Notebook: antibody edits against a phage tail tube protein

The surface covered here is a patch of strands and loops on the phage tail tube protein from Micromonospora, and it is rich in acidic side chains. The binder is an antibody Fv, a heavy and a light variable domain. Structures and outcomes alike are computed, not measured, and whether any of these designs really binds is unknown.

Target sequence: MSAVHGKHTVVTVATKDISAHCKTSSYEGSADVHDTTGYGKKAKTKSGGLLDGKFTCGGTYDSSETTGPRAAIKPLLGETVAVVRKPEGTGAGKPQDKFDAVVSKYVETNPVDDIVSWSAEFEISDEVDDTPQA

Starting binder sequence: VH: EVKLDETGGGLVQPGRPMKLSCVASGFTFSEAYMNWVRQSPEKGLEWVAQIRSKHENYETYYSDSVKGRFTISRDDSKSSVYLQMNNLRVEDMGIYYCTGIRTYPQYWGQGTSVTVSS VL: DVVMTQTPLSLPVSLGDQASISCRSSQSLKDLVGENLLRWYLQKPGQSPKVLIYKASNRASGVPDRFSGSGSGTDFTLKISRVEAEDLGVYFCSQVLQLPETFGGGTKLEIK

The predicted pose of the binder on its target:
Amino acid sequence: MSAVHGKHTVVTVATKDISAHCKTSSYEGSADVHDTTGYGKKAKTKSGGLLDGKFTCGGTYDSSETTGPRAAIKPLLGETVAVVRKPEGTGAGKPQDKFDAVVSKYVETNPVDDIVSWSAEFEISDEVDDTPQA
Amino acid sequence: EVKLDETGGGLVQPGRPMKLSCVASGFTFSEAYMNWVRQSPEKGLEWVAQIRSKHENYETYYSDSVKGRFTISRDDSKSSVYLQMNNLRVEDMGIYYCTGIRTYPQYWGQGTSVTVSS
Amino acid sequence: DVVMTQTPLSLPVSLGDQASISCRSSQSLKDLVGENLLRWYLQKPGQSPKVLIYKASNRASGVPDRFSGSGSGTDFTLKISRVEAEDLGVYFCSQVLQLPETFGGGTKLEIK
Repeated sequence: MSAVHGKHTVVTVATKDISAHCKTSSYEGSADVHDTTGYGKKAKTKSGGLLDGKFTCGGTYDSSETTGPRAAIKPLLGETVAVVRKPEGTGAGKPQDKFDAVVSKYVETNPVDDIVSWSAEFEISDEVDDTPQA
Repeated sequence: EVKLDETGGGLVQPGRPMKLSCVASGFTFSEAYMNWVRQSPEKGLEWVAQIRSKHENYETYYSDSVKGRFTISRDDSKSSVYLQMNNLRVEDMGIYYCTGIRTYPQYWGQGTSVTVSS
Repeated sequence: DVVMTQTPLSLPVSLGDQASISCRSSQSLKDLVGENLLRWYLQKPGQSPKVLIYKASNRASGVPDRFSGSGSGTDFTLKISRVEAEDLGVYFCSQVLQLPETFGGGTKLEIK
């Protein structure tokens, strides 16, 4: 899992492109493994992807902006939204991750200056579609 | 060139009011956060108040030492910020600086002196 | 409020010496993306403070490269590699992570 956000990374939340405000992003995938049998058999096999993943993104924004992360993400707390992450930018054949997630956390600083740092957490609620871009 | 010009300081008796003014130029004033910071030999540099931009509904913030006595305000059409100081105390004495920020860098005026003496 | 502790209070030097000033905060000054929101100012005699360093290590426009800032979290240092007469005055650190902005007590850089 990388918390590094490259200059080419694209992030879209609920169809809003927030790439200009993202300095870091990380993806943490996990799968539940359960002993679901009485004789030592293990593992609930996930079909088609990750069910317990977490996506985190954060960065800065200018407090005078009306379209930044505060407007785009904060109102969506508790809602399920579509997220698209393109770690190498837009382009045919380049990687991307598409998923639905609950916006589980949004945090901002209350700074002295007019540049606000922010962070959001997303609990991935369905399979991650990592099919490369068309 | 950015300029911040404070006026309104002087001698005032304890318990009396005084109003400071600051006229700004050289940056987009309406988008900037504006502050008052004071300096005294005993307390050094001390942030006093901030007023934010129109986008943030001109929200105001005050240090605990002045809350309820001081009021910061601004007039974007005049590129000006004000500090109404009521019930002045000896401990409010010092040089008052107008400061502003629009991203970076932070700008400082030259200050206006406030003397509180009976 | 974040407490800023600055040492030394007075720093006598000879011209050409290296000078080092310490600033310590009562809590981490890192924002949510890991930037250290600390400033250094110089107040020359009879003048208002002027920003030297922002975000702990970035020189403001026009500041000579003999000034450098370093440190992270709660411990920060301003160094002057070769003190010149124009560097004399009082140096302040401040934190700008959260309101209220709070300042160190100052370090007076003066000739021996």

Residues are numbered sequentially along each chain shown, not by an antibody scheme. The prefixes H: and L: mark the binder's heavy and light chains; a residue without a prefix belongs to the target.

The covered patch has three parts. One loop runs from Ser63 to Thr66, beside Asp62. A second runs from Thr109 to Asp114 and ends in two neighboring acids, Asp113 and Asp114. The strand from Ile115 to Ser119 follows, with Val107 and Glu108 close by. In the starting model, H:Arg102 forms salt bridges with Asp62 and Asp114, and L:Arg39 forms one with Asp113. The side chain of H:Gln50 hydrogen-bonds to the backbone of Val112, while L:Leu32 packs among Val107, Glu108, Thr109, Ser117 and Trp118. Each mutant below is compared with the parent, meaning the best-ranked design at that point.

1. This mutant puts phenylalanine in place of H:Tyr104, in CDR-H3, and methionine in place of L:Arg39, in CDR-L1. It is a poorer predicted binder, so the parent stands. H:Tyr104 has only slight contact with Asp113, and the new phenylalanine packs against that residue more fully. H:Glu31 also gains a hydrogen bond to Ser63 through its backbone. On the light chain, however, the salt bridge from L:Arg39 to Asp113 is gone, and methionine finds no lasting contact. Losing a positive charge beside an acid is a likely reason, though the pair was not separated.

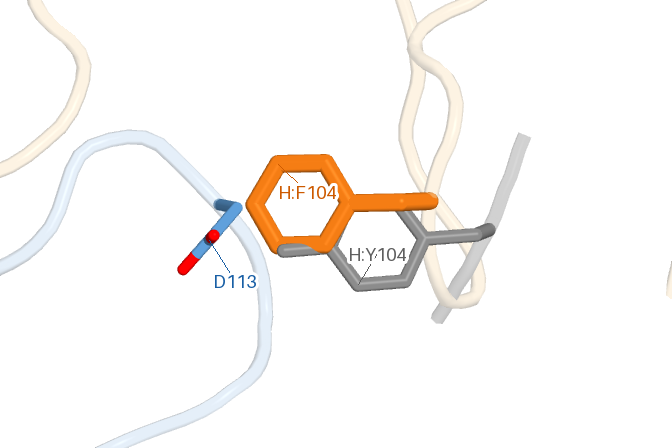
Close-up of phenylalanine in place of H:Tyr104 near Asp113; the old side chain is gray, the new one orange and the target's residue blue. The close-ups each come from a single predicted structure, whose polar contacts are dashed; some don't hold up in repeat predictions, and the text doesn't count them.

2. Phenylalanine in place of H:Gln50, in CDR-H2, is the only edit in this mutant. It is strongly disfavored by the calculation, and the parent keeps its glutamine. In the parent, the glutamine side chain hydrogen-bonds to the backbone of Val112. The model cannot place the phenylalanine with any confidence, so there is no new contact to read. Phenylalanine has no polar group with which to replace that hydrogen bond, which probably contributes to the loss.

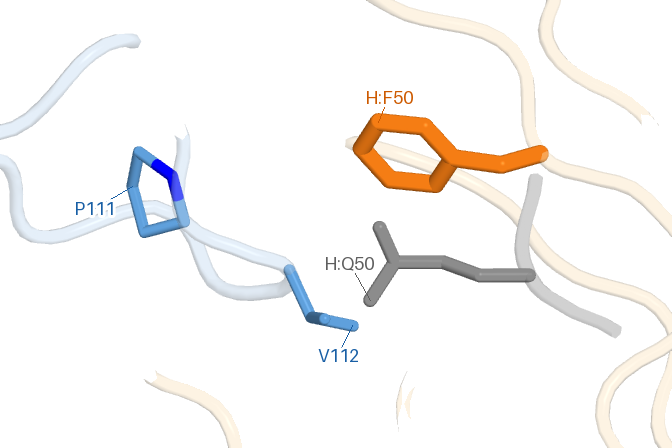
Close-up of phenylalanine in place of H:Gln50, with Pro111 and Val112.

3. Two neighbors in CDR-H3 change together: arginine in place of H:Ile101 and asparagine in place of H:Arg102. Predicted binding is weaker, and neither edit is kept. H:Ile101 packs on Asp113 in the parent, whereas the new arginine lies against Asp114 without a modelled salt bridge. Asparagine at 102 loses the salt bridges to Asp62 and Asp114 and the hydrogen bond to Ser64, keeping only a light touch on Asp114. The backbone hydrogen bond from H:Thr103 to Asp114 disappears, while H:Tyr33 gains one to the same residue. The inference is that a charge at 101 does not make up for the one removed at 102.

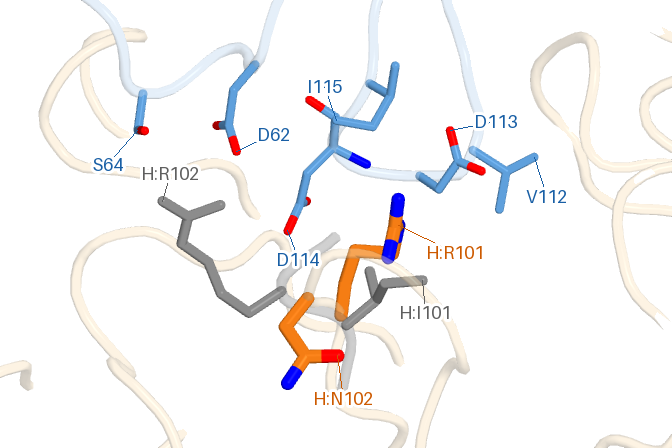
Close-up of arginine in place of H:Ile101 and asparagine in place of H:Arg102, near Asp62, Ser64, Asp113 and Asp114.

4. Here isoleucine takes the place of H:Thr103, in CDR-H3, and asparagine the place of L:Asp31, in CDR-L1. Affinity is expected to stay about the same, and the parent is unchanged. Isoleucine keeps the backbone hydrogen bond to Asp114 but no longer packs on Ile115. L:Asn31 rests on Ser117 just as the aspartate did, and H:His55 gains a side-chain hydrogen bond to the backbone of Ser64. With most contacts preserved, a level result is unsurprising.

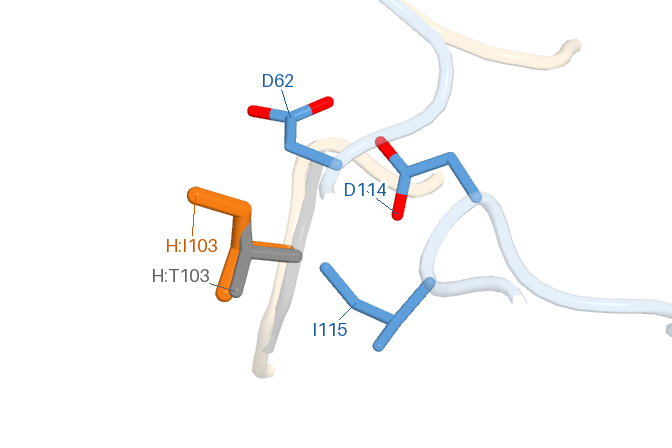
Close-up of isoleucine in place of H:Thr103, with Asp62, Asp114 and Ile115.

5. Glutamine in place of H:Arg52, in CDR-H2, is paired with tyrosine in place of L:Leu99, in CDR-L3. The predicted effect is strongly negative, and both edits are dropped. In the parent, H:Arg52 hydrogen-bonds to Asn110 and to the backbone of Pro111, while L:Leu99 packs on Val112. Neither replacement has a dependable position in the model. Tyrosine is larger and more polar than leucine and may not suit the spot against Val112, but this mutant cannot show which edit did the damage.

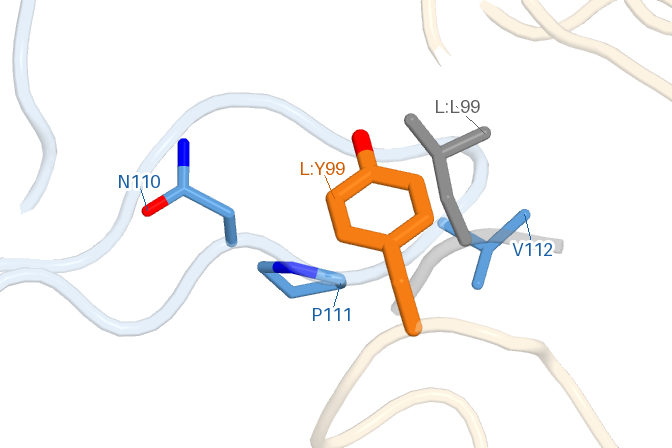
Close-up of tyrosine in place of L:Leu99, with Asn110, Pro111 and Val112.

6. This mutant carries glutamate in place of H:Gln50, in CDR-H2, and aspartate in place of L:Gln98, in CDR-L3. It is expected to reduce affinity by a large margin, so the parent goes forward unaltered. H:Gln50 normally bonds to the backbone of Val112, and L:Gln98 makes slight contact with Asn110, Pro111 and Val112. Once both are acids, neither is placed confidently. Each edit adds a negative charge near a loop that ends in two aspartates, so repulsion is a reasonable suspicion, but the effects of the two cannot be told apart.

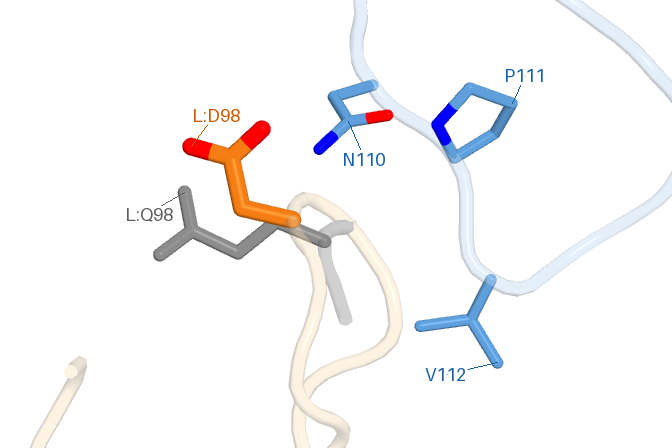
Close-up of aspartate in place of L:Gln98, with Asn110, Pro111 and Val112.

7. In CDR-H3, valine replaces H:Ile101 and arginine replaces H:Thr103. The pair is favored by the calculation, and this mutant becomes the parent. Valine still packs on Asp113, as isoleucine did. The arginine forms a salt bridge with Asp62 and keeps the backbone hydrogen bond to Asp114, though the packing on Ile115 is no longer seen. H:Tyr33 also comes to rest on Val112. The added positive charge facing an acid is the likeliest source of the gain, but the edits were not tested apart.

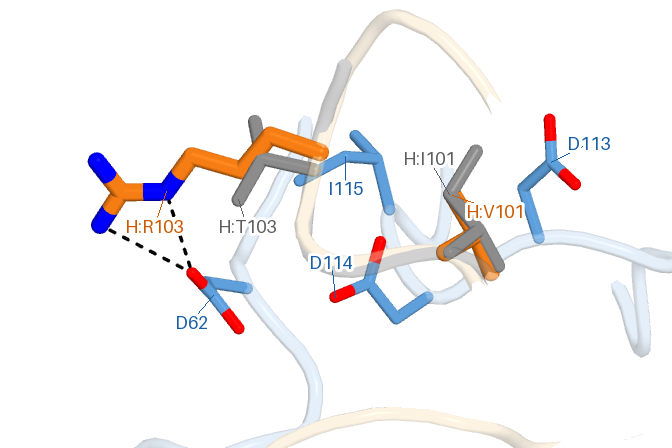
Close-up of valine in place of H:Ile101 and arginine in place of H:Thr103, near Asp62, Asp113, Asp114 and Ile115.

8. Threonine in place of H:Glu31, in CDR-H1, comes with alanine in place of H:Val101, in CDR-H3. Predicted binding is weaker than the parent's, and neither edit is adopted. The direct contacts scarcely change: residue 31 still packs on Ser64 and residue 101 on Asp113. Elsewhere, H:Tyr33 loses its packing on Val112, while L:Leu99 gains a backbone-to-backbone hydrogen bond with Asn110. Alanine is smaller than valine and may fill the space less well, but the contacts do not settle the matter.

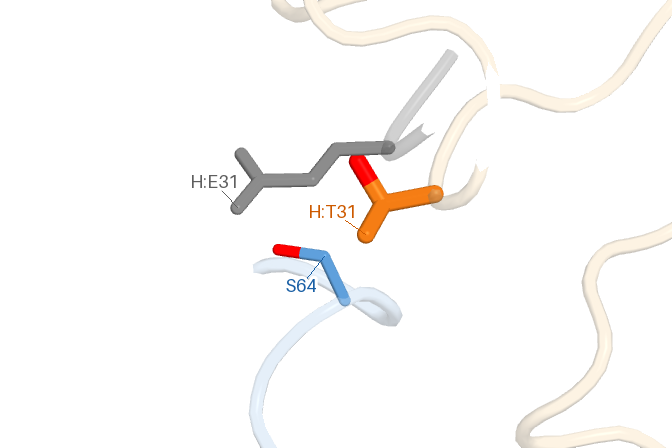
Close-up of threonine in place of H:Glu31, beside Ser64.

9. A single edit puts arginine in place of H:Tyr33, in CDR-H1. It is a better predicted binder, and the arginine is carried forward in the new parent. The tyrosine hydrogen-bonds to Ser63 and packs on Ser63, Val112, Asp113 and Asp114. The arginine side chain instead hydrogen-bonds to the backbone of Pro111 and Asp113, while still packing on both aspartates. Nearby, H:Glu56 now packs on Ser63, and L:Leu99 pairs with Asn110, backbone to backbone. A positive charge beside two acids probably helps, and since this edit stands alone, the predicted gain belongs to it.

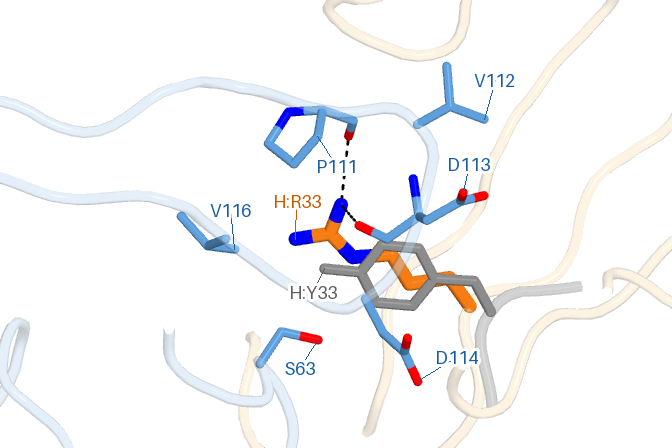
Close-up of arginine in place of H:Tyr33, with Ser63, Pro111, Val112, Asp113 and Asp114.

10. Tyrosine goes in place of H:Glu56, in CDR-H2, and methionine in place of L:Leu32, in CDR-L1. The calculation disfavors the combination, and the parent remains. Both new side chains keep the contacts of the old ones: residue 56 on Ser63, and residue 32 among Val107, Glu108, Thr109, Ser117 and Trp118. What disappears lies nearby, namely the hydrogen bond from H:Arg52 to the backbone of Pro111 and the packing of H:His55 on Ser64. The contacts at the edited positions themselves do not explain the drop.

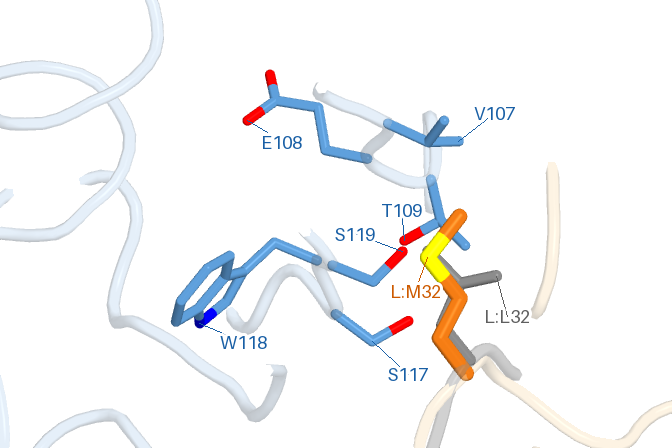
Close-up of methionine in place of L:Leu32, with Val107, Glu108, Thr109, Ser117 and Trp118.

11. Tyrosine in place of H:Glu31, in CDR-H1, is joined by aspartate in place of L:Glu35, in CDR-L1. No real change in affinity is predicted, and the parent is retained. H:Glu31 only grazes Ser64, whereas tyrosine packs on it. Position 35 of the light chain has no lasting target contact before or after, and its negative charge is preserved. L:Val33 gains packing on Ser117, while L:Leu99 loses its backbone pairing with Asn110. These small gains and losses may simply offset one another.

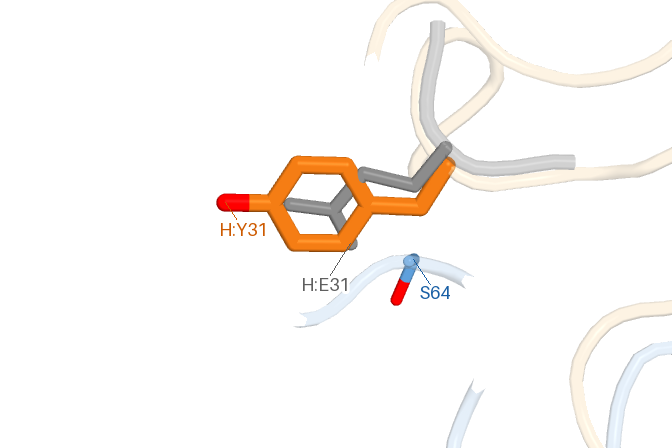
Close-up of tyrosine in place of H:Glu31, beside Ser64.

12. Two arginines are replaced, both in first CDR loops: H:Arg33 by phenylalanine and L:Arg39 by serine. This is a much poorer predicted binder, and the parent keeps both arginines. Phenylalanine still packs on Asp113 and Asp114 but loses the hydrogen bonds to the backbone of Pro111 and Asp113. Serine makes no lasting contact where L:Arg39 had a salt bridge with Asp113. H:Tyr104 now packs on and hydrogen-bonds to Asp113, and H:Glu56 forms a salt bridge with Arg70 of the target. Those gains evidently do not compensate; removing two positive charges near Asp113 is the probable reason, with the shares unknown.

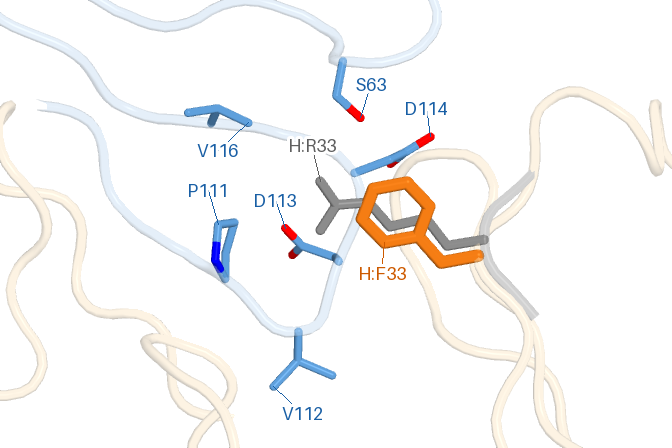
Close-up of phenylalanine in place of H:Arg33, with Ser63, Pro111, Val112, Asp113 and Asp114.

13. Proline in place of H:Arg33, in CDR-H1, accompanies leucine in place of H:Tyr104, in CDR-H3. Predicted binding is far weaker, so the parent stays. Proline touches only Asp114, and both of the arginine's backbone-directed hydrogen bonds are lost. Leucine makes no steady contact where tyrosine packed on Ile115. H:Arg52 exchanges its hydrogen bond to Asn110 for one to the backbone of Asp113, and L:Val96 loses its backbone pairing with Val112. Proline is short and uncharged, which fits the loss, although the second edit may share in it.

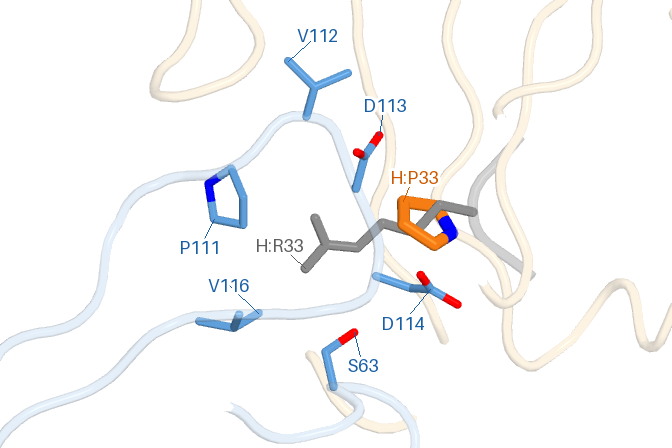
Close-up of proline in place of H:Arg33, with Ser63, Pro111, Val112, Asp113 and Asp114.

14. Both edits fall in CDR-L3: arginine in place of L:Val96 and isoleucine in place of L:Leu99. Together they are expected to enhance affinity, and the mutant takes over as the parent. Arginine keeps the backbone pairing with Val112 and the packing on it, and adds a salt bridge with Asp113. Isoleucine repeats leucine's contacts, pairing with Asn110 and packing on Val112. On the heavy chain, H:Glu31 gains a backbone hydrogen bond to Ser64, and H:Arg103 a salt bridge with Glu65. The new charge at 96 is the more visible change, but credit cannot be divided with certainty.

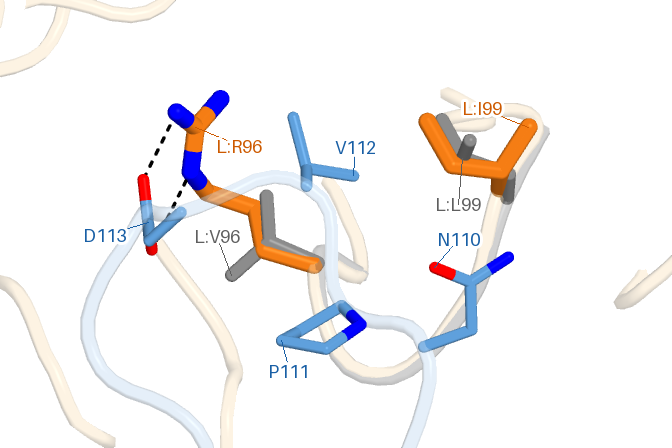
Close-up of arginine in place of L:Val96 and isoleucine in place of L:Leu99, with Asn110, Pro111, Val112 and Asp113.

15. Isoleucine in place of H:Tyr104, in CDR-H3, is tested alone. The calculation puts it level with the parent, which is kept. Tyrosine packs on Ile115, while isoleucine makes no lasting contact with the target. Since that contact goes at no visible cost, it seems to contribute little to predicted binding.

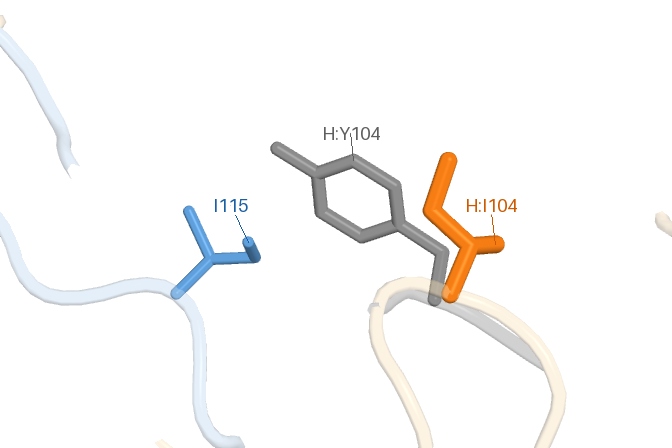
Close-up of isoleucine in place of H:Tyr104, beside Ile115.

16. In CDR-H3, leucine replaces H:Arg102 and tryptophan replaces H:Arg103. The predicted effect is negative, and the parent holds on to both arginines. H:Arg102 forms salt bridges with Asp62, Glu65 and Asp114; leucine manages only a faint contact with Asp114. Tryptophan preserves the backbone hydrogen bond to Asp114 and the packing on Ile115, but not the salt bridges to Asp62 and Glu65. The backbone hydrogen bond from H:Glu31 to Ser64 goes too. Uncharged side chains cannot replace those charge pairs, the likely reason for the drop.

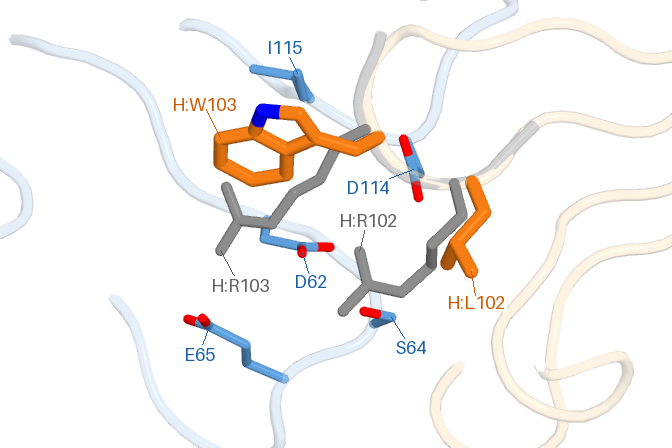
Close-up of leucine in place of H:Arg102 and tryptophan in place of H:Arg103, near Asp62, Glu65, Asp114 and Ile115.

17. Alanine in place of H:Asn35, in CDR-H1, is combined with leucine in place of H:Arg52, in CDR-H2. Predicted affinity is essentially unchanged, and the parent is not replaced. H:Asn35 has only marginal contact with Val112, and alanine has none. Leucine gives up the hydrogen bonds of H:Arg52 to Asn110 and to the backbone of Pro111, while L:Ile99 gains packing on Pro111. In this parent, those two hydrogen bonds appear dispensable, unless the alanine offsets their loss.

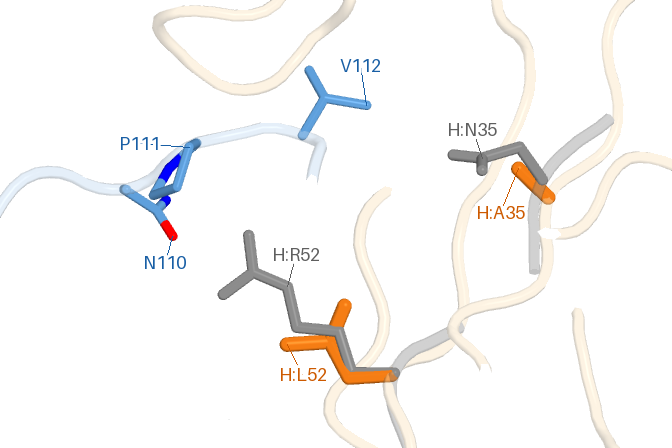
Close-up of leucine in place of H:Arg52 and alanine in place of H:Asn35, with Asn110, Pro111 and Val112.

The best-ranked design overall is the mutant from paragraph 14. It differs from the start by arginine at H:33, valine at H:101, arginine at H:103, arginine at L:96 and isoleucine at L:99. It is a far better predicted binder than the starting design, and its interface is modelled with confidence.

Final binder sequence: VH: EVKLDETGGGLVQPGRPMKLSCVASGFTFSEARMNWVRQSPEKGLEWVAQIRSKHENYETYYSDSVKGRFTISRDDSKSSVYLQMNNLRVEDMGIYYCTGVRRYPQYWGQGTSVTVSS VL: DVVMTQTPLSLPVSLGDQASISCRSSQSLKDLVGENLLRWYLQKPGQSPKVLIYKASNRASGVPDRFSGSGSGTDFTLKISRVEAEDLGVYFCSQRLQIPETFGGGTKLEIK

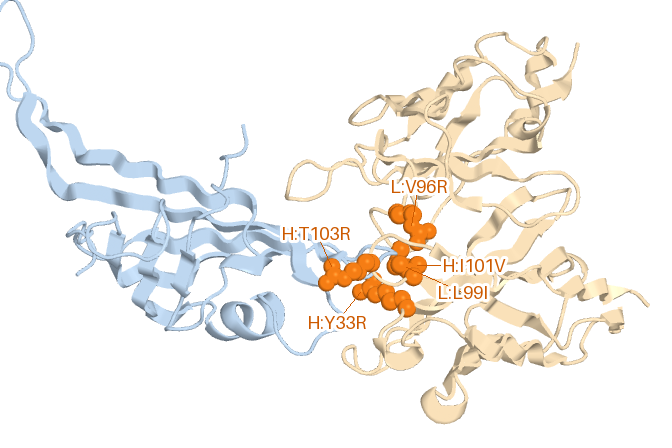
The whole final complex, with the target pale blue, the binder pale orange and the side chains that differ from the start shown as orange spheres.

What this target wants, as far as the predictions show, is positive charge set among its acids. Arginine at H:33 has the clearest support: it improved on tyrosine by itself, and both later replacements, phenylalanine and proline, came in mutants with large predicted losses. Arginines at H:102, H:103, L:96 and L:39 face Asp62, Glu65, Asp113 and Asp114 in the same way. Their support is less direct, because each was changed only alongside another residue.

H:50 needs its glutamine, which reaches the backbone of Val112. Phenylalanine alone was strongly disfavored there, and glutamate fared as badly in a pair. Position H:101 suits a modest hydrophobic side chain such as valine or isoleucine; alanine and arginine both appeared in weaker pairs. At L:99, leucine or isoleucine fits against Val112, while tyrosine is suspect. L:Leu32 sits in a broad contact and is best left alone, though the one test there was not isolated.

Other positions look more forgiving. H:104 accepts isoleucine without predicted cost, and H:52 accepted leucine when paired with alanine at H:35. H:31 took tyrosine, and L:31 took asparagine, each in a mutant level with its parent.

The predictions therefore favor keeping the arginines opposite the acids, keeping the glutamine at H:50, and avoiding added negative charge near the loop from Thr109 to Asp114. They also suggest that a preserved contact is no guarantee: some mutants kept theirs and still ranked lower.